Designing a minibinder against a Flavobacterium HTH domain protein

The target is a helix-turn-helix (HTH) domain-containing protein from Flavobacterium, and the sequence here may be just one domain of it. Its site combines loops with neighboring helices, offering lysines alongside aromatic and aliphatic side chains.

Target sequence: MHSRPLTIKTMNSQYQKITCKDLSTKMGVSIKTAERYLKDIKEEFKIKIVLEYHIQLYFKTDAKLLAN

Starting minibinder, 93 residues: SAMREILRLLERLPESAGKEAARAAFDRIVELIGGAASPETEVTMKDGETFTIKDILDNMRFDLEHAPPNADAAGLKRAIREEVLPPLEDILN

A model of the two together, with the target as the first chain:
Amino acid sequence: MHSRPLTIKTMNSQYQKITCKDLSTKMGVSIKTAERYLKDIKEEFKIKIVLEYHIQLYFKTDAKLLAN
Amino acid sequence: SAMREILRLLERLPESAGKEAARAAFDRIVELIGGAASPETEVTMKDGETFTIKDILDNMRFDLEHAPPNADAAGLKRAIREEVLPPLEDILN
């Protein structure tokens, strides 16, 4: 049944609100570090609700590097 | 009601629709939400966290500008139906 599950990304996961605990687990950082990341993302994107794809956008794309 | 109009927009948007059509529908939904409630009105998400209508609209406007890498009409319709509308149900009906 799950012969090719390795790259499957559910469409709901991109729009899922991410918690500090989830981010801490995903990135292997402390809760305090994850809180700081969420704060930085909210300030950078001017949003209050951080979704999974916002994490990917923020860390895959350094705003300074893209602005160049 | 605003809810009825939003659901009609979602039904009329084919899942095969291109990015531009999906964006237009999403933009209209932003307008309908903003017209139905004041920006200071609070809503509670499934996880218990509370946000204002303004907070939700700021997020949706960001999503319009920076659409996810694999955004398609099917994904956007599902996200609106499953993540956006449920906490707004009482306000939009």

At the start, the binder's Asp47 and Glu49 form salt bridges with target Lys17, beside binder Phe51. From helix 3, Asp55 pairs with target Lys48, Asn59 hydrogen-bonds to the target backbone, Phe62 fills a largely hydrophobic patch, and Asp63 hydrogen-bonds to target Tyr53 and His54. Helix 4 lies near target Tyr15.

All structures here are models, so every effect on binding is a prediction, not a measurement. Each trial mutates the template, meaning the best design so far.

1. With tyrosine in place of Asp47 and glutamine in place of Glu82, the binder ranks far lower than the starting template. Loop residue Asp47 pairs with target Lys17, while Glu82 in helix 4 hydrogen-bonds to target Asn12. The variant has no reliable placement on the target. Losing an acid beside a lysine is a plausible cause, though the two mutations cannot be separated.

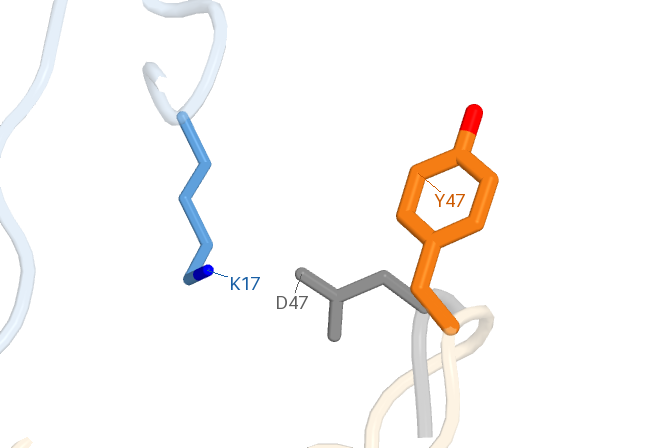
Tyrosine in place of Asp47 near target Lys17, overlaid on the earlier pose, with the old side chain gray, the new one orange and target residues blue. Dashes in these pictures mark polar contacts in a single prediction; only those that persist from model to model count as bonds in the text.

2. Tyrosine in place of Phe51 and histidine in place of Asp63 decrease predicted affinity sharply. Phe51, on strand 2, rests against target Lys17, Lys48 and Ile49, where an added hydroxyl may be hard to accommodate. Histidine may also fail to reproduce Asp63's hydrogen bonds to target Tyr53 and His54. The modeled complex is too uncertain to tell which matters.

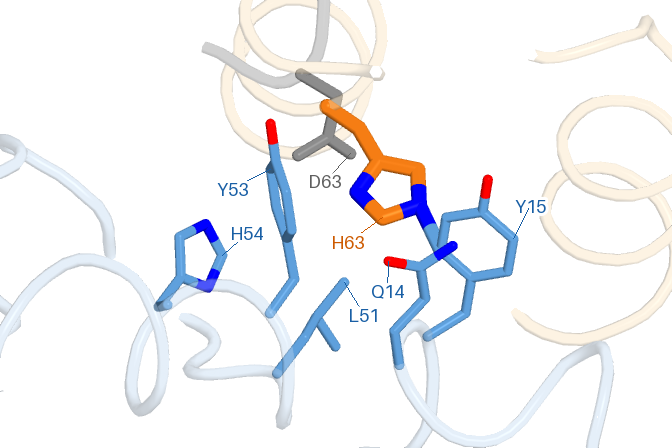
Histidine in place of Asp63, with target Tyr15, Tyr53 and His54.

3. Alanine in place of Asp47, together with isoleucine in place of Phe62, comes out far behind in the prediction. Alanine cannot form the salt bridge to target Lys17, and isoleucine lacks the broad ring that spans target Phe45, Ile47, His54 and Leu57. Either loss could contribute, and no dependable binding arrangement emerges.

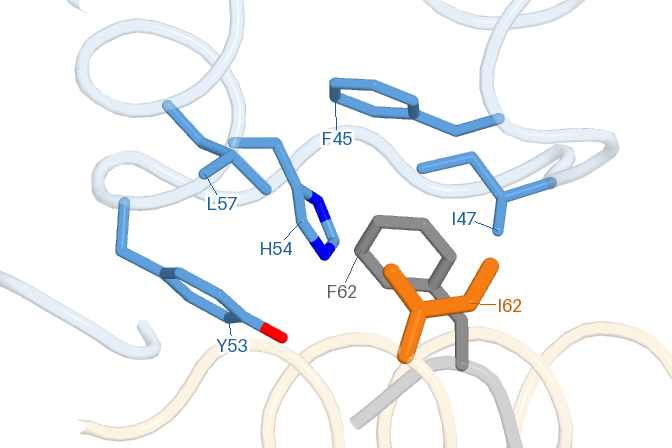
Isoleucine in place of Phe62, overlaid on the earlier pose, with target Phe45, Ile47, His54 and Leu57.

4. Alanine in place of Gly75 and tyrosine in place of Val84 increase predicted affinity. Both sit in helix 4. Glycine only grazes target Met11 and Tyr15, whereas alanine's methyl settles against Tyr15. Valine has no consistent contact, but the longer tyrosine reaches target Ile49. Binder Met45 now meets target Lys17 and Ile49, and Arg78 meets Tyr15, while binder Pro68 and Leu76 leave Tyr15 and Glu82 loses its bond to target Asn12. Better nonpolar packing and alanine's preference for helices may both help. The pair is carried into the new template.

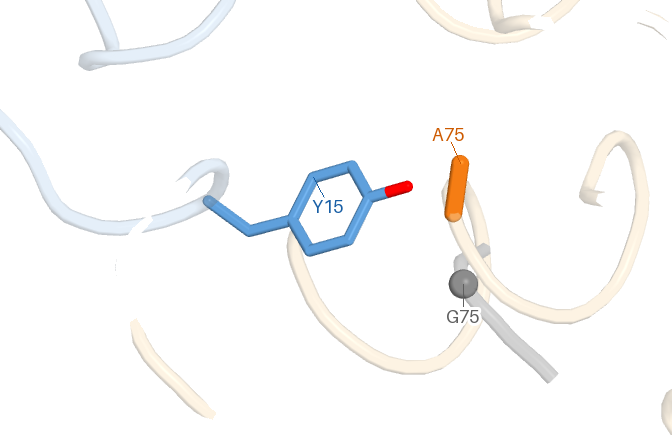
Alanine in place of Gly75 beside target Tyr15, with the old binder overlaid on the new pose.

5. The next variant has isoleucine in place of Phe62 and aspartate in place of Glu83, and it ranks much lower. Of the target patch under Phe62, isoleucine keeps only Ile47. In helix 4, Glu83 hydrogen-bonds to the backbone of target Lys17; the shorter aspartate lacks this bond and lies against target Tyr15, Gln16 and Leu51. The binder shifts, gaining contacts that include its Lys46 with target Asp22, but losing those made by Ala75 and Tyr84. Shorter side chains apparently cannot hold the original arrangement.

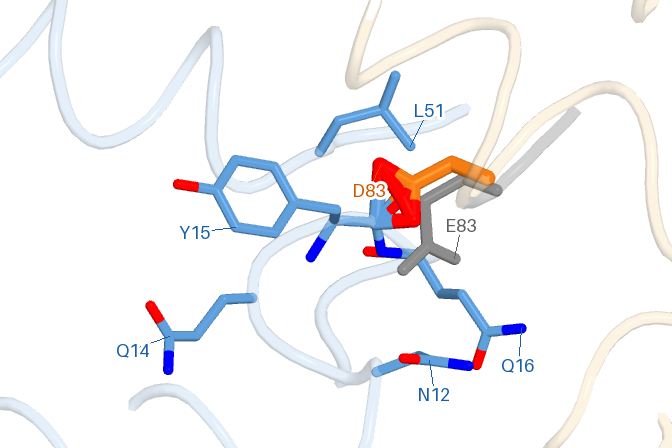
Aspartate in place of Glu83 near target Tyr15, Gln16 and Leu51, with the old binder overlaid on the new pose.

6. Predicted affinity decreases steeply with glutamine in place of Asp47 and tryptophan in place of Asp55. These acids pair with target Lys17 and Lys48 respectively, and neither replacement carries a charge. The model cannot position the variant with confidence, which would fit a need for acids opposite these lysines, although tryptophan's bulk might also interfere.

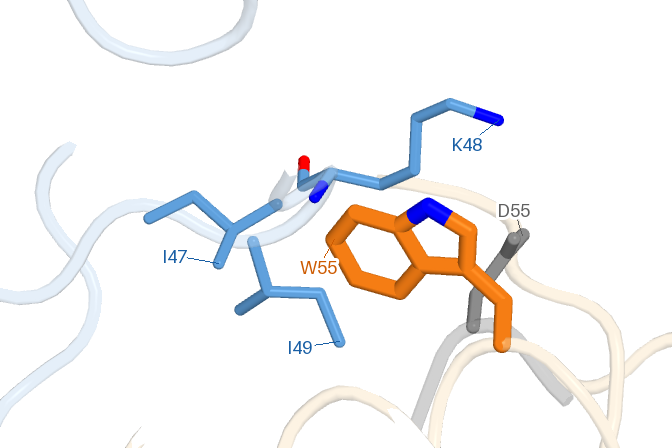
Tryptophan in place of Asp55, overlaid on the earlier pose, with target Ile47, Lys48 and Ile49.

7. Leucine in place of Phe62 and threonine in place of Asp63 rank lower than the template. Leucine touches target Lys46 and Ile47 but gives up Phe45, His54 and Leu57. Threonine keeps a hydrogen bond to target His54 and loses Tyr53. New contacts, from binder His66 to target Phe45 and binder Tyr84 to target Leu51, do not make up the difference. Like isoleucine, leucine seems to cover this patch less well than a ring.

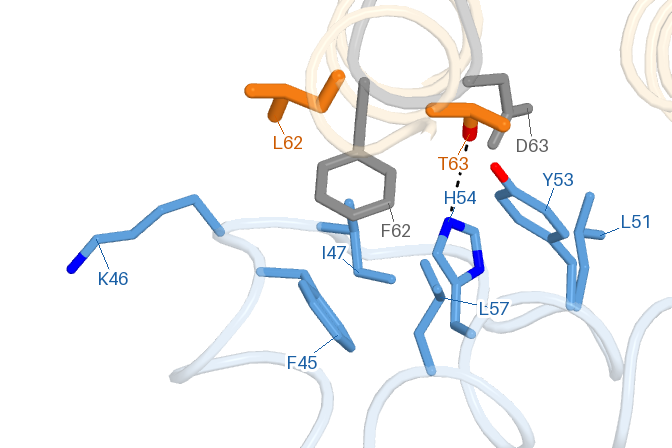
Leucine in place of Phe62 and threonine in place of Asp63, with target Phe45, Ile47, Tyr53 and His54.

8. With phenylalanine in place of Met45 and lysine in place of Glu49, the design comes out behind in the prediction. On strand 1, methionine touches both target Lys17 and Ile49, while phenylalanine keeps only Ile49. On strand 2, the salt bridge to Lys17 gives way to a positive charge close to that lysine. Repulsion and reduced packing are both likely costs.

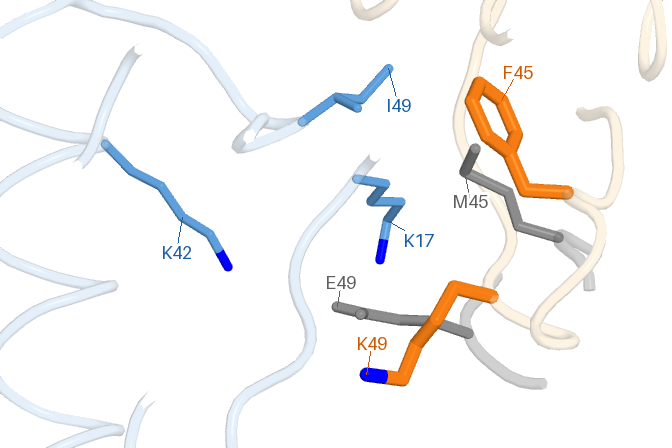
Phenylalanine in place of Met45 and lysine in place of Glu49, with target Lys17, Lys42 and Ile49.

9. Leucine in place of Arg81 and arginine in place of Glu82 come out ahead in the prediction. Position 81 in helix 4 has no lasting target contact with either side chain. Glu82 merely brushes target Gln16, whereas the longer arginine lies along it and forms a hydrogen bond. That is the visible explanation, though leucine could contribute through the binder's own fold. Both mutations join the template.

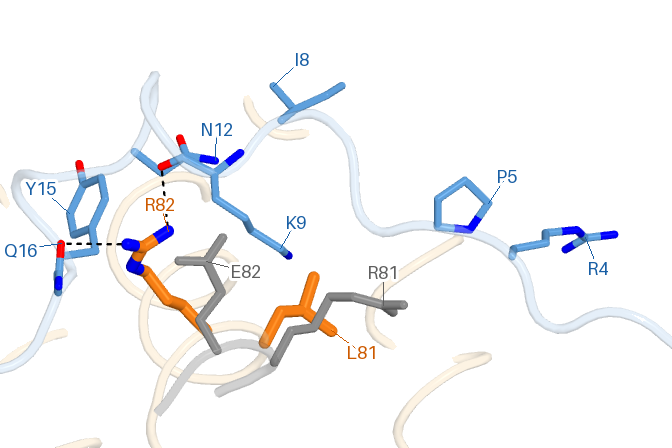
Leucine in place of Arg81 and arginine in place of Glu82, with target Asn12, Tyr15 and Gln16.

10. Phenylalanine in place of Leu57 and glutamine in place of Asn59, both in binder helix 3, cause a large decrease in predicted affinity. Position 57 stays out of the interface. Glutamine preserves asparagine's contacts with target Ile47 and Ile49 and its hydrogen bonds to the backbone of Lys48 and Ile49. However, binder Met45 and Phe51 lose target Lys17, and Asp55 loses its salt bridge to target Lys48, although binder Glu49 gains one to target Lys42. The extra methylene may push the surfaces out of register.

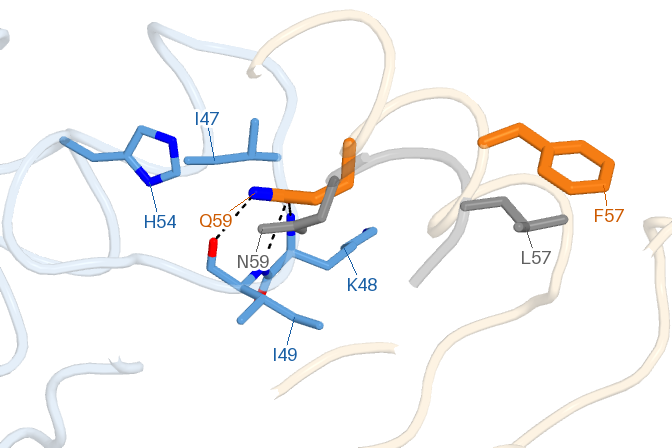
Phenylalanine in place of Leu57 and glutamine in place of Asn59, with target Ile47, Lys48 and Ile49.

11. Histidine in place of Phe51, combined with glutamine in place of Asn59, ranks far lower. Both original residues touch target Ile49, so a smaller, more polar ring and a longer amide may disturb the same region. No trustworthy pose is available to check this.

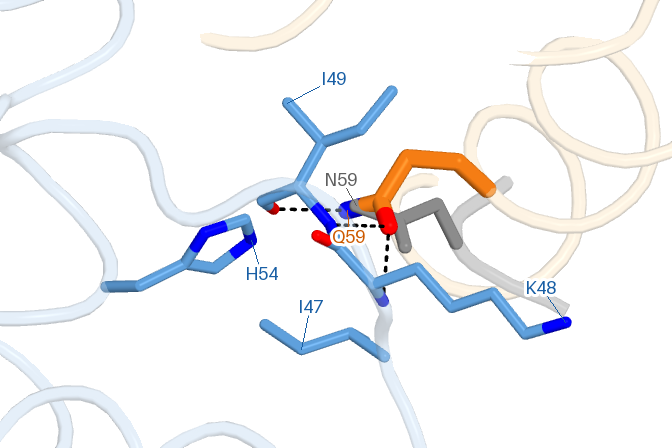
Glutamine in place of Asn59, with target Ile47, Lys48, Ile49 and His54.

12. Glutamine in place of Asn59 and lysine in place of Glu65 finish well behind in the prediction. Position 65 in helix 3 has no regular target contact before or after. Glutamine keeps the backbone bonds, yet binder Met45, Glu49 and Phe51 all lose target Lys17. Glu49 turns to target Lys42, and binder Ala71 and Leu76 pick up target Tyr15. Retaining local hydrogen bonds evidently need not preserve the surrounding interface.

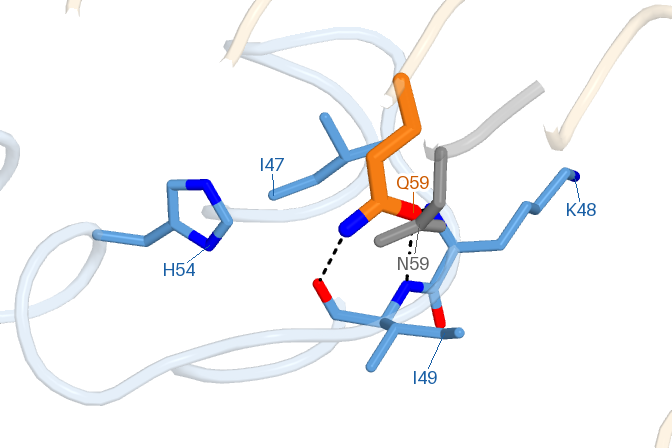
Glutamine in place of Asn59, shown beside target Ile47, Lys48 and Ile49.

13. Predicted affinity decreases with glutamate in place of Asp58 and leucine in place of Pro68. Either acid at position 58 in helix 3 only skims target Lys46 and Ile47. The loop proline rests on target Tyr53, a contact leucine lacks, while binder Asp47 gains a contact with target Thr19. Losing proline's packing, and perhaps its restraint on the loop, is the likelier cost.

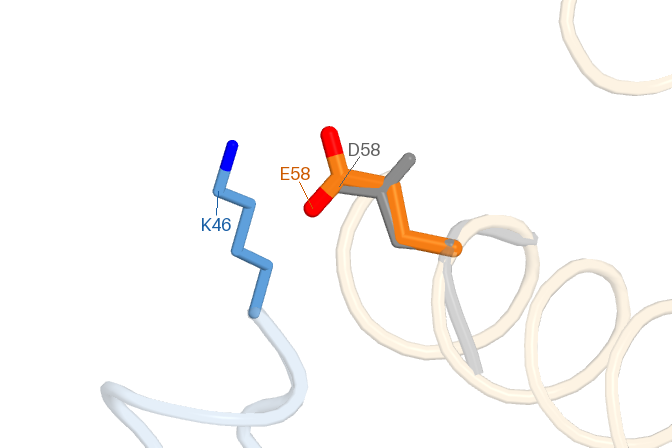
Glutamate in place of Asp58, with target Lys46.

14. A binder with histidine in place of Phe51 and isoleucine in place of Leu64 ranks lower. Histidine holds on to target Lys48 and Ile49 but loses Lys17; position 64 in helix 3 stays clear of the target. Binder Met45 also loses Lys17, the Asp55 salt bridge breaks, and Asp63 no longer hydrogen-bonds to target Tyr53. The more polar ring may support this region less well.

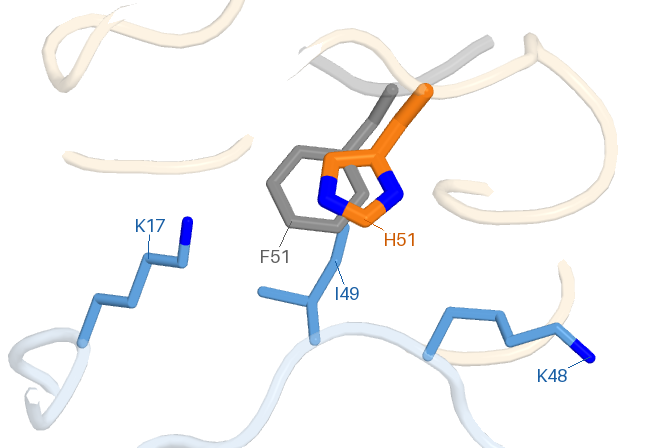
Histidine in place of Phe51, with target Lys17, Lys48 and Ile49.

15. Arginine in place of Leu9 plus glutamine in place of Asn59 decrease predicted affinity greatly. Neither residue at position 9, in helix 1, engages the target. Glutamine maintains asparagine's contacts, but binder Met45, Glu49 and Phe51 separate from target Lys17. As in trial 12, Glu49 pairs with target Lys42, and target Tyr15 gains partners, here binder Pro68 and Leu76. The resemblance points toward the shared glutamine.

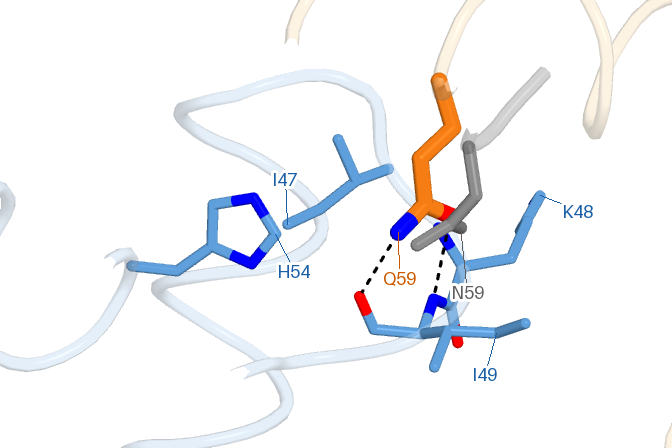
Glutamine in place of Asn59, near target Ile47, Lys48, Ile49 and His54.

16. Leucine in place of Ile6 and glutamine in place of Asn59 leave the design far behind in the prediction. The helix 1 mutation is conservative and makes no target contact. Glutamine still bonds to the target backbone, while binder Met45 and Phe51 lose target Lys17 and Asp55 loses its salt bridge. So mild a partner strengthens the suspicion about glutamine's length.

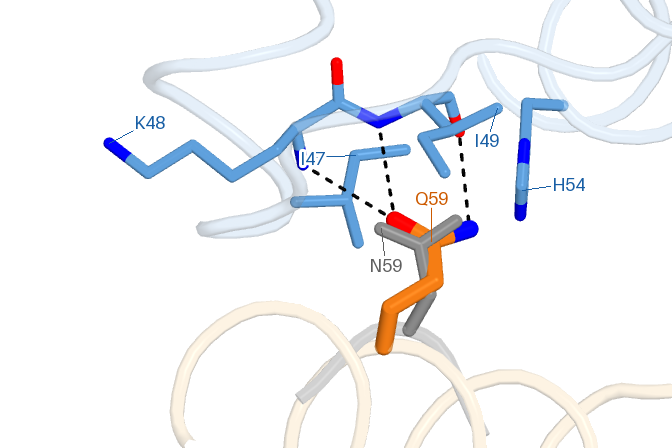
Glutamine in place of Asn59 alongside target residues Ile47 to Ile49.

17. Pairing glutamine in place of Asn59 with isoleucine in place of Leu64 ranks much lower. Leu64 lies outside the interface, and the variant's position on the target is unresolved. The same isoleucine accompanies a smaller drop in trial 14, which again suggests that disturbing Asn59's fit against the target backbone is the main problem, although glutamine is never tested alone.

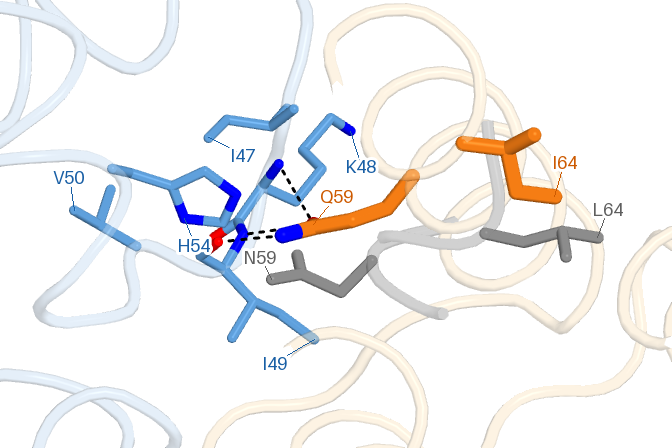
Glutamine in place of Asn59 and isoleucine in place of Leu64, with target Ile47, Lys48, Ile49 and Val50.

18. With isoleucine in place of Phe51 and leucine in place of Tyr84, predicted affinity decreases by a wide margin. Both replacements still touch target Ile49, but position 51 loses target Lys17 and Lys48. Binder Arg78 leaves target Tyr15 and Arg82 loses its packing against target Gln16, while binder Ala79 reaches Tyr15 and Glu49 pairs with target Lys42. Hydrophobicity alone seems insufficient, and the size and flatness of one or both rings may matter.

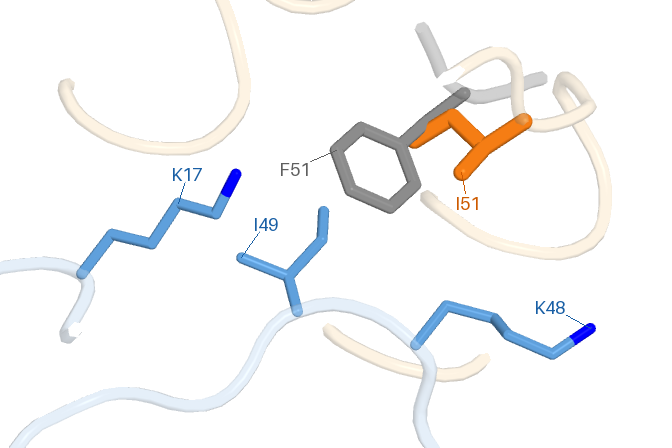
Isoleucine in place of Phe51, with target Lys17, Lys48 and Ile49.

The best design overall is the template from trial 9, carrying Ala75, Leu81, Arg82 and Tyr84, all in helix 4. It ranks far higher than the starting design, and its interface is modeled with confidence.

Final sequence: SAMREILRLLERLPESAGKEAARAAFDRIVELIGGAASPETEVTMKDGETFTIKDILDNMRFDLEHAPPNADAAALKRAILREYLPPLEDILN

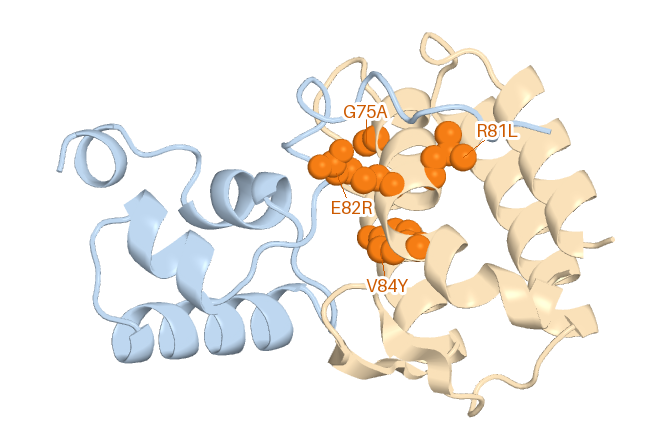
The whole final complex, with the target pale blue, the binder pale orange and the side chains that differ from the start as orange spheres.

Because the mutations come in pairs, individual preferences are inferences. The predictions favor acids at binder positions 47 and 49 for target Lys17, and at 55 for target Lys48, with Met45 and Phe51 supplying nonpolar contact around target Lys17 and Ile49. They favor the short amide of Asn59 against the target backbone, a phenylalanine at 62 across target Phe45, Ile47, His54 and Leu57, and Asp63 and Pro68 beside target Tyr53. On helix 4, they favor a small alanine at 75 against target Tyr15, a long hydrogen-bond donor at 82 for target Gln16, glutamate at 83 for the backbone of target Lys17, and tyrosine at 84 reaching target Ile49.

The predictions argue against neutralizing or reversing the acids that face the target's lysines, replacing Phe51 with a polar ring, or exchanging either interface phenylalanine for an aliphatic side chain. They also discourage lengthening Asn59 to glutamine, since every variant carrying that mutation ranks far lower, even when its own hydrogen bonds survive.